# Nanobody design against a MarR family regulator

The target is a MarR family transcriptional regulator from Sphingobacteriaceae.

Target sequence: MALYRKECMPLGRNAIEVMLYAYGKPGITLSEVSRNLLHCNISQTKRTINTLVSKGVFWSFGYGKKGKPKRFYLSEEGNKHASVYLSFLNAE

Starting nanobody (the binder), numbered sequentially like the target: QVQLVESGGSLVQPGGSLRLSCAASGRTFSIDVIGWFRQAPGKEREFVAAILWSGGITNYADSAKGRFTLSRDNTKNTVYLQMNSLKPDDTAVYYCAASDTPGDVNDPENYKYWGQGTQVTVSS

Modelled complex:
Amino acid sequence: MALYRKECMPLGRNAIEVMLYAYGKPGITLSEVSRNLLHCNISQTKRTINTLVSKGVFWSFGYGKKGKPKRFYLSEEGNKHASVYLSFLNAE
Amino acid sequence: QVQLVESGGSLVQPGGSLRLSCAASGRTFSIDVIGWFRQAPGKEREFVAAILWSGGITNYADSAKGRFTLSRDNTKNTVYLQMNSLKPDDTAVYYCAASDTPGDVNDPENYKYWGQGTQVTVSS
Repeated sequence: MALYRKECMPLGRNAIEVMLYAYGKPGITLSEVSRNLLHCNISQTKRTINTLVSKGVFWSFGYGKKGKPKRFYLSEEGNKHASVYLSFLNAE
Repeated sequence: QVQLVESGGSLVQPGGSLRLSCAASGRTFSIDVIGWFRQAPGKEREFVAAILWSGGITNYADSAKGRFTLSRDNTKNTVYLQMNSLKPDDTAVYYCAASDTPGDVNDPENYKYWGQGTQVTVSS
């Protein structure tokens, strides 16, 4: 019987988790998030990160060549949004 | 609304060093990234280095890594590009650019504000 990867959490939920994961970090990669945070297939993880870029949450750097993956950095607005979420999570 | 002025371009010998400055004025509070690009004769404008406002994170093109250092002085709204171990291939007009809209740091089309450029010439 083949091993199956479970579906990821809904896209909006994944986007929040990725944003919070990136908070305080020098930059994140697609494969890092796929393996260590979301445990999703790479295609779903890419969709989540691209949504964050399109919403102005992330800057991207790099061309995505083998051995030199794109890195994604929280924008100033992304950092503000992440800090607000963290304050809500810590209020209780 | 944002004006950028580059300075420090000069003629230097191979192996030499040079420090470029980019002074920003106007509505500088809206800037999210400042980048350096260069254009040699007959070539397209290429990315050199950028500093992200969030956390002061710097990113370098492969051609610049290990030789160029980007830094900023927040008190003067100025970004510096220290260029060491210069080679003839580094000869170009160097442009400072700024953006207030997140996107691909490498892509000059994501930069809204541009300086007039400063010439760097590396020759014997």

All structures and effects here come from computational predictions, not measurements.

## Round 1

Q: What does p.Val105Ile do in the binder's CDR3?

A: It ranks higher than the start and becomes the incumbent. The starting design cannot be placed reliably on the target. Ile105 lies against target Trp59, Ser60 and Phe61, with a backbone-to-backbone hydrogen bond to Ser60. Its extra carbon probably fills this aromatic patch better.

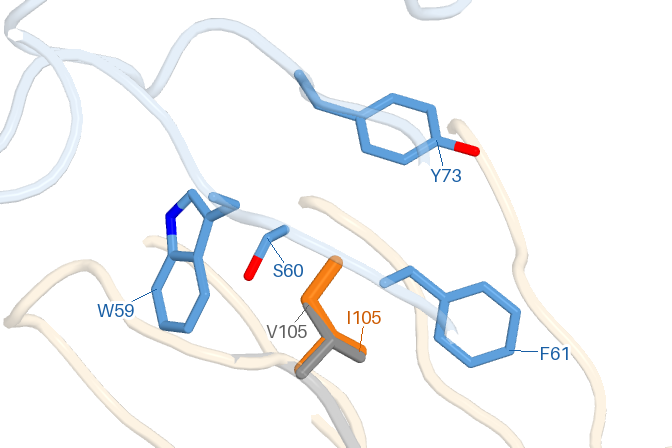
Close-up of p.Val105Ile with target Trp59, Ser60, Phe61 and Tyr73, showing the old side chain in gray, the new in orange and the target in blue. Only one of the repeated predictions is pictured each time, with dashes for its possible hydrogen bonds; a bond that most other predictions lack is treated as absent in the text.

## Round 2

Q: How does p.Gly103Leu fare in CDR3?

A: It ranks far lower and is dropped. Gly103 shares a backbone hydrogen bond with target Ser60, whereas the variant has no dependable placement. So close an approach may leave little room for a side chain.

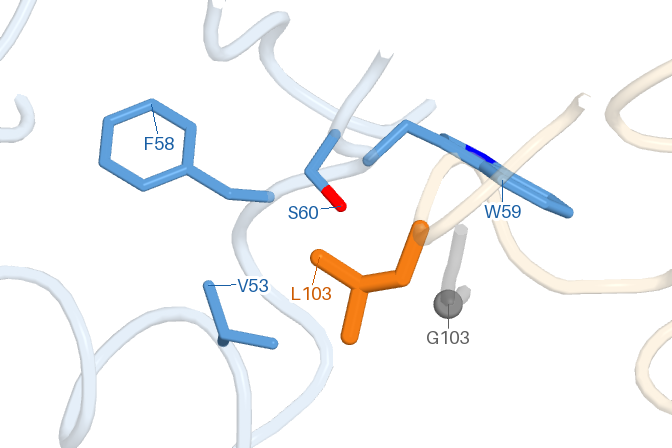
p.Gly103Leu, laid onto the incumbent's pose, with target Phe58, Trp59 and Ser60.

## Round 3

Q: What follows from p.Asp32Leu in CDR1?

A: The predicted effect is strongly negative, so Asp32 stays. It touches target Trp59, Ser75 and Glu76, hydrogen-bonding to Trp59 and the Glu76 backbone. Leucine removes the like-charge pairing with Glu76 but cannot form those bonds, which may explain why the pose becomes uncertain.

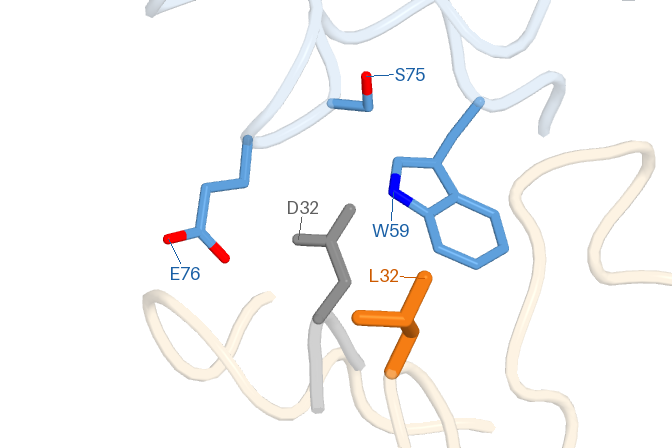
p.Asp32Leu with target Trp59, Ser75 and Glu76.

## Round 4

Q: What about p.Ser99Thr with p.Gly103Lys, both in CDR3?

A: The pair ranks lower and is discarded. In the incumbent, Ser99 touches target Trp59 and Gly103 bonds to Ser60; the variant has no reliable pose. Crowding at 103 would fit round 2, but neither substitution is isolated.

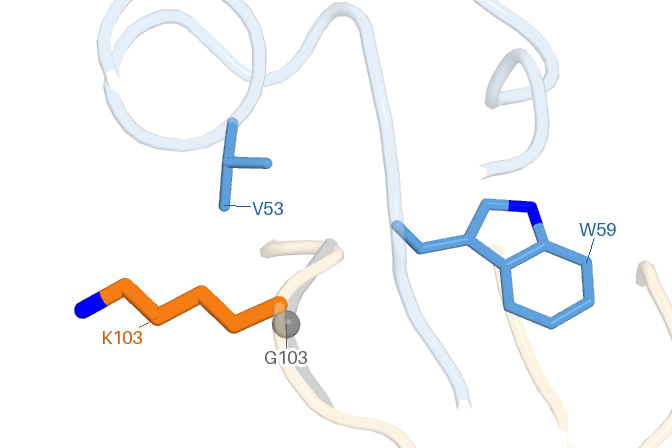
p.Gly103Lys with target Val53 and Trp59.

## Round 5

Q: How does CDR3 respond to p.Pro102Phe?

A: The variant ranks far lower and is dropped. Pro102 nestles against target Gly56, Trp59 and Ser75, but with phenylalanine no clear pose emerges. Proline's compact ring may both fit this spot and stiffen the loop.

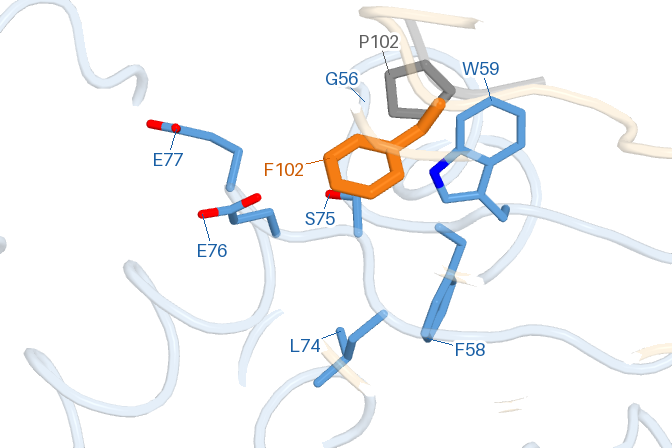
p.Pro102Phe, laid onto the incumbent's pose, with target Gly56, Trp59 and Ser75.

## Round 6

Q: What happens with p.Ser54Asp in CDR2 plus p.Ser99Arg in CDR3?

A: Together they are expected to reduce affinity sharply, and neither is kept. Ser54 touches target Glu76 and Ser99 touches Trp59, while the variant's placement is uncertain. Charge repulsion at 54 or bulk at 99 could contribute; this round cannot separate them.

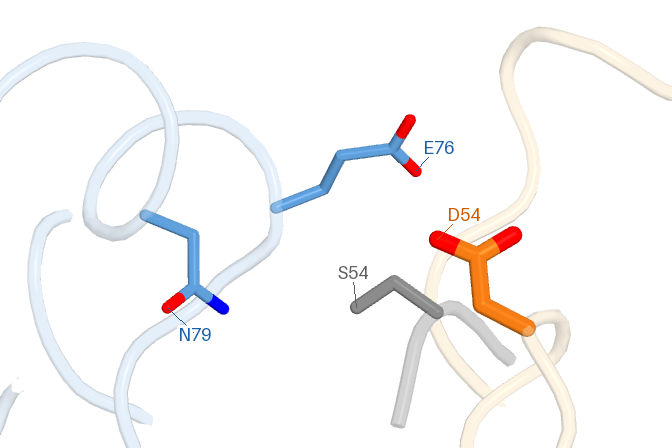
p.Ser54Asp, laid onto the incumbent's pose, with target Glu76 and Asn79.

## Round 7

Q: Where does p.Ile105Phe in CDR3 rank?

A: It ranks lower, so isoleucine stays. The fit against target Trp59, Ser60 and Phe61 gives way to an uncertain pose. Phenylalanine is also hydrophobic, so size and shape seem to matter here.

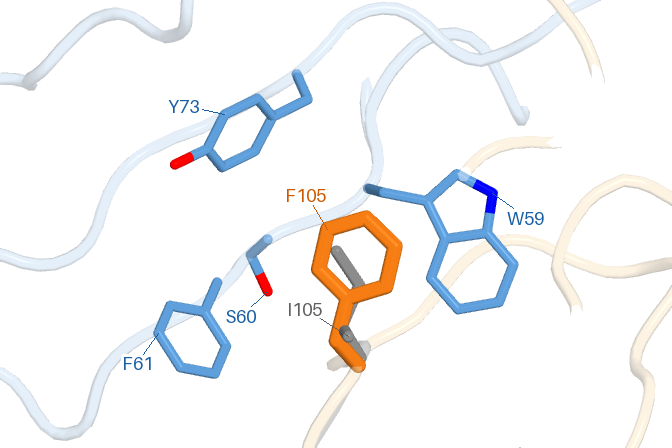
p.Ile105Phe with target Trp59, Ser60, Phe61 and Tyr73.

## Round 8

Q: What is the effect of p.Asn59Phe in CDR2?

A: The predicted effect is positive, making this the new incumbent. Binder Asn59 touches target Phe61 and Tyr73 and hydrogen-bonds to the latter. Phe59 keeps both neighbors without the bond, while binder Pro102 loses contact with Ser75. Burying a ring against two aromatics plausibly outweighs these losses.

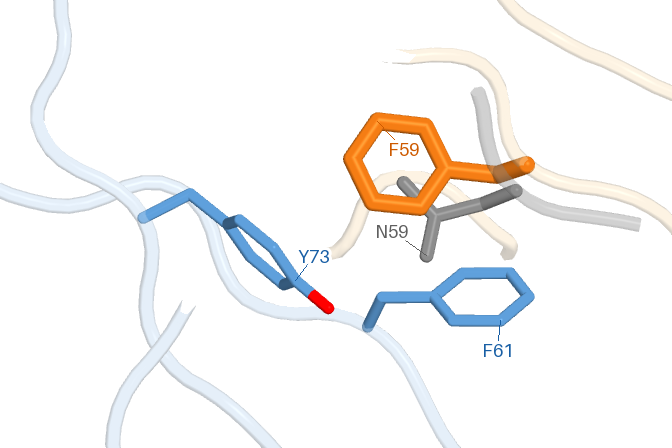
p.Asn59Phe with target Phe61 and Tyr73.

## Round 9

Q: What does p.Gly103Gln do in CDR3?

A: It ranks far lower and is discarded. The backbone bond to target Ser60 survives. Binder Ile105 no longer rests against Ser60, while Ser99 and Pro102 gain contact with target Trp59 and Ser75, respectively. These shifts hardly explain so large a drop, though every replacement tried suggests the loop needs glycine's smallness or flexibility.

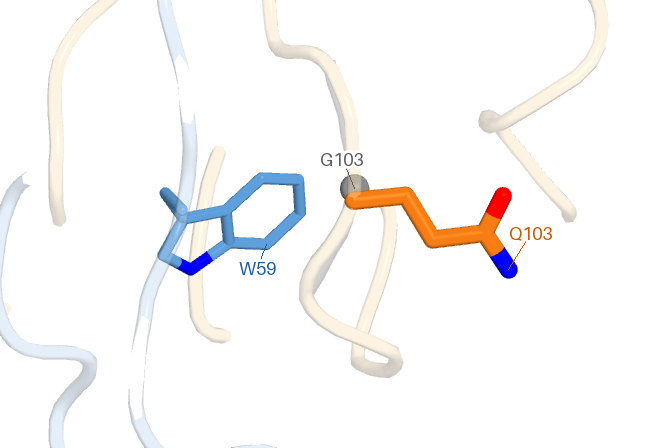
p.Gly103Gln with target Trp59.

## Round 10

Q: How does p.Pro102Met fare in CDR3?

A: It is expected to reduce affinity, so proline stays. Met102 keeps target Gly56 and Trp59 and adds Ser75, and binder Asn106 settles against Gly62. However, binder Asp32 loses both hydrogen bonds and Leu52 leaves target Tyr73. As with phenylalanine, a larger residue may disturb the surrounding fit.

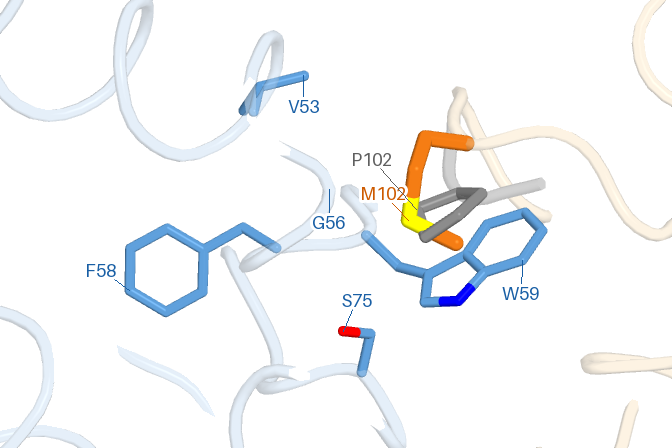
p.Pro102Met with target Gly56, Trp59 and Ser75.

## Round 11

Q: What follows from p.Ile105Asn in CDR3?

A: The predicted effect is strongly negative, and the incumbent stands. Ile105 lies against target Trp59, Ser60 and Phe61, whereas the variant cannot be reliably placed. A polar amide probably suits this hydrophobic patch poorly.

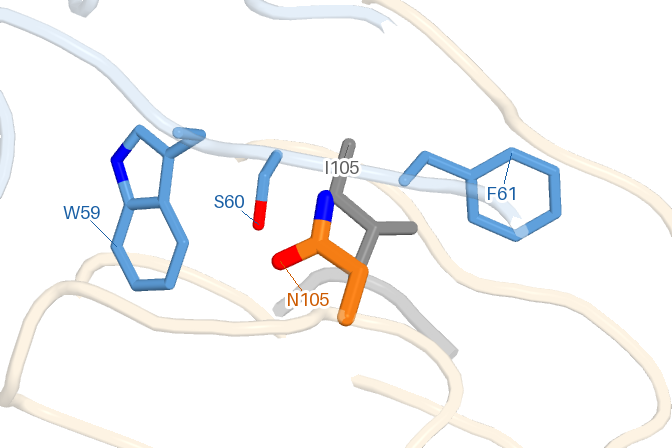
p.Ile105Asn with target Trp59, Ser60 and Phe61.

## Round 12

Q: What about p.Asp32Glu with p.Val33Leu in CDR1?

A: The pair is expected to enhance affinity and becomes the incumbent. Glu32 retains the hydrogen bonds to target Trp59 and the Glu76 backbone, remains near Glu76's like charge, and adds contact with Ser75. Leu33 touches Trp59, as valine does. Binder Ser99 and Pro102 regain Trp59 and Ser75, respectively. Longer side chains of similar chemistry may fit more snugly, but neither can be credited alone.

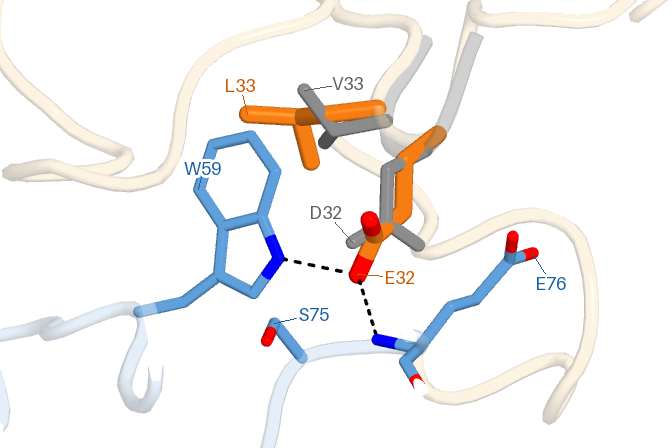
p.Asp32Glu and p.Val33Leu with target Trp59, Ser75 and Glu76.

## Round 13

Q: What does p.Ser54Asn do in CDR2?

A: The predicted effect is neutral, so Ser54 stays. A simple contact with target Glu76 becomes a hydrogen bond, which may only replace bonds to water.

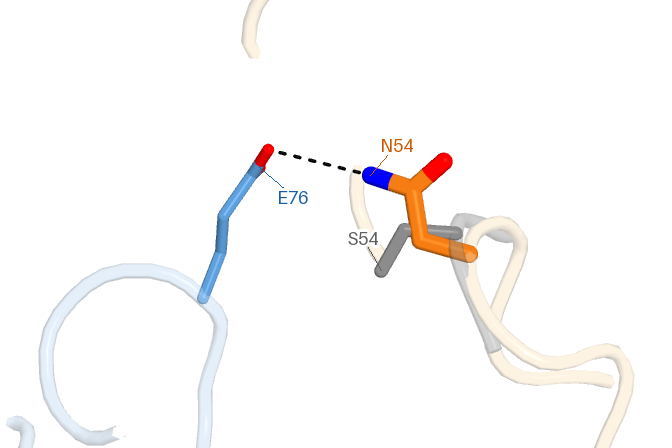
p.Ser54Asn with target Glu76.

## Round 14

Q: How does p.Gly55Ser fare in CDR2?

A: It ranks about level and is not kept. Neither residue consistently touches the target, which probably explains the tolerance.

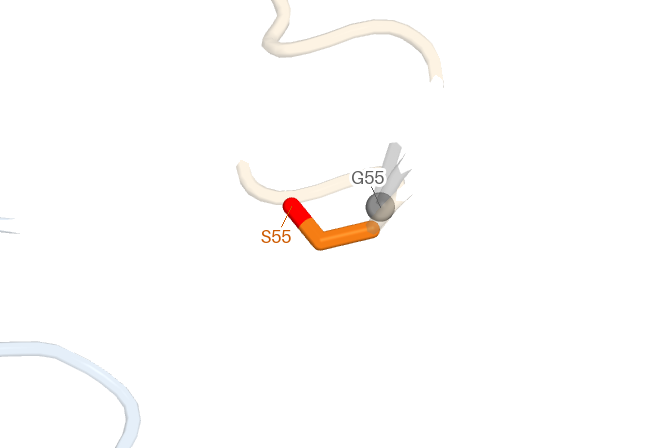
p.Gly55Ser, with no target residue close enough to draw.

## Round 15

Q: What is the effect of p.Asn106Ser in CDR3?

A: Predicted affinity is essentially unchanged, and the incumbent stands. Asn106 touches target Phe61 and Tyr63 and hydrogen-bonds to the Gly62 backbone; serine keeps only Phe61. Binder Asp104 also loses its hydrogen bond to target Ser60 and its salt bridge with Lys70. These contacts apparently contribute little.

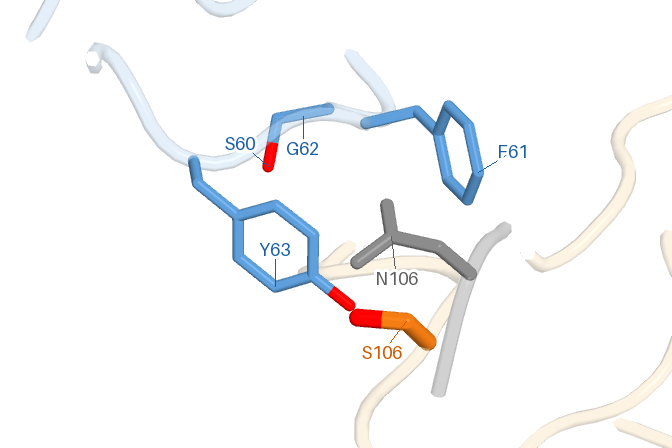
p.Asn106Ser with target Ser60, Phe61, Gly62 and Tyr63.

## Round 16

Q: What does p.Ser54Asp do alone in CDR2?

A: It ranks about the same and is not adopted. Serine's contact with target Glu76 gives way to a nearby like charge, at no evident cost. This points to p.Ser99Arg as the problem in round 6, although the incumbent has since changed.

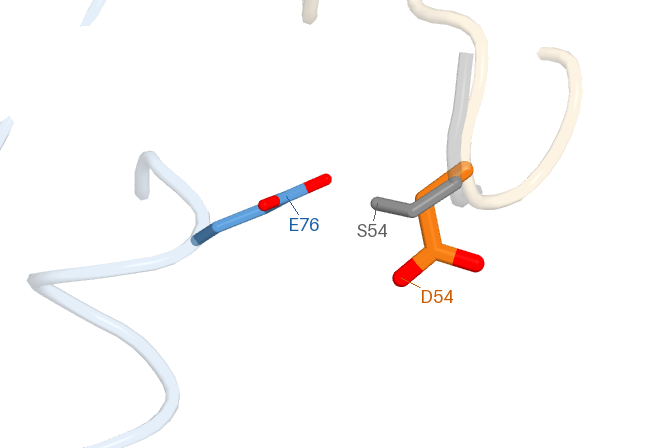
p.Ser54Asp with target Glu76.

## Round 17

Q: What happens with p.Glu109Lys plus p.Lys112Asn in CDR3?

A: The predicted effect is neutral, and neither is kept. Both positions lack lasting target contact before and after, so their charges probably matter little.

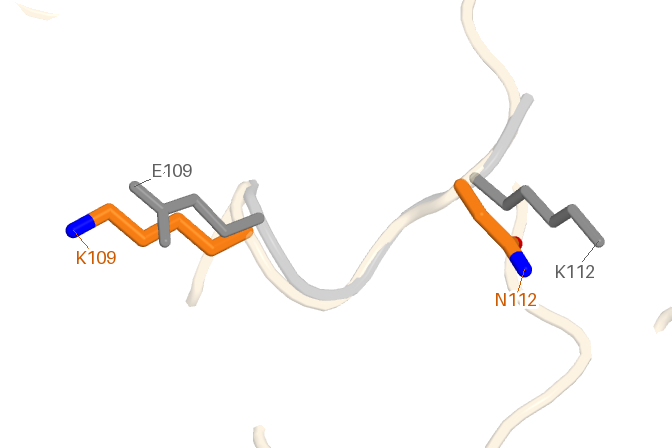
p.Glu109Lys and p.Lys112Asn, with no target residue close enough to draw.

## The final design

The best design is the round 12 incumbent, carrying p.Asp32Glu, p.Val33Leu, p.Asn59Phe and p.Val105Ile. It ranks far higher than the start, and its interface is predicted with moderate confidence.

Final sequence: QVQLVESGGSLVQPGGSLRLSCAASGRTFSIELIGWFRQAPGKEREFVAAILWSGGITFYADSAKGRFTLSRDNTKNTVYLQMNSLKPDDTAVYYCAASDTPGDINDPENYKYWGQGTQVTVSS

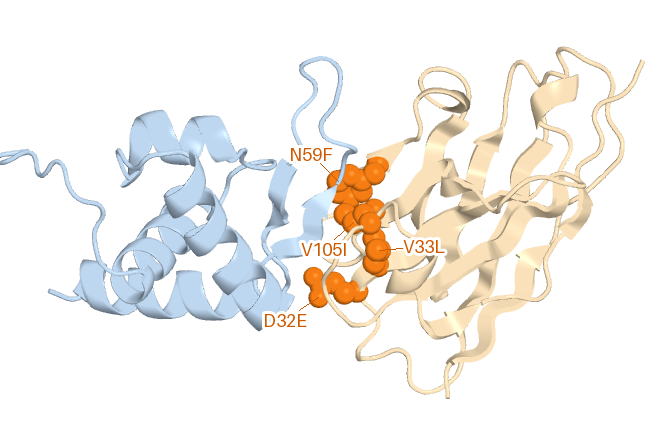
The final complex, with the target pale blue, the binder pale orange and side chains that differ from the start as orange spheres.

## What this target wants

The predictions favor covering the target's strand residues Trp59, Phe61 and Tyr73. Binder Leu33, Leu52, Ser99, Pro102 and Ile105 gather around Trp59, while Phe47 meets Phe61, Ile57 meets Tyr73, and binder Phe59 touches both. The backbones of binder Gly103 and Ile105 bond to target Ser60.

On the binder, the preferred side chains are isoleucine at 105, an aromatic ring at 59, proline at 102, glycine at 103 and a hydrogen-bonding acid at 32, best seen as Glu32 alongside Leu33. Positions 54, 55, 106, 109 and 112 tolerate the substitutions tried, without predicted gain.

The predictions argue against adding a side chain at 103, enlarging 102, putting leucine at 32, or making 105 smaller, aromatic or polar. Bulk at 99 is also suspect, though never tested alone.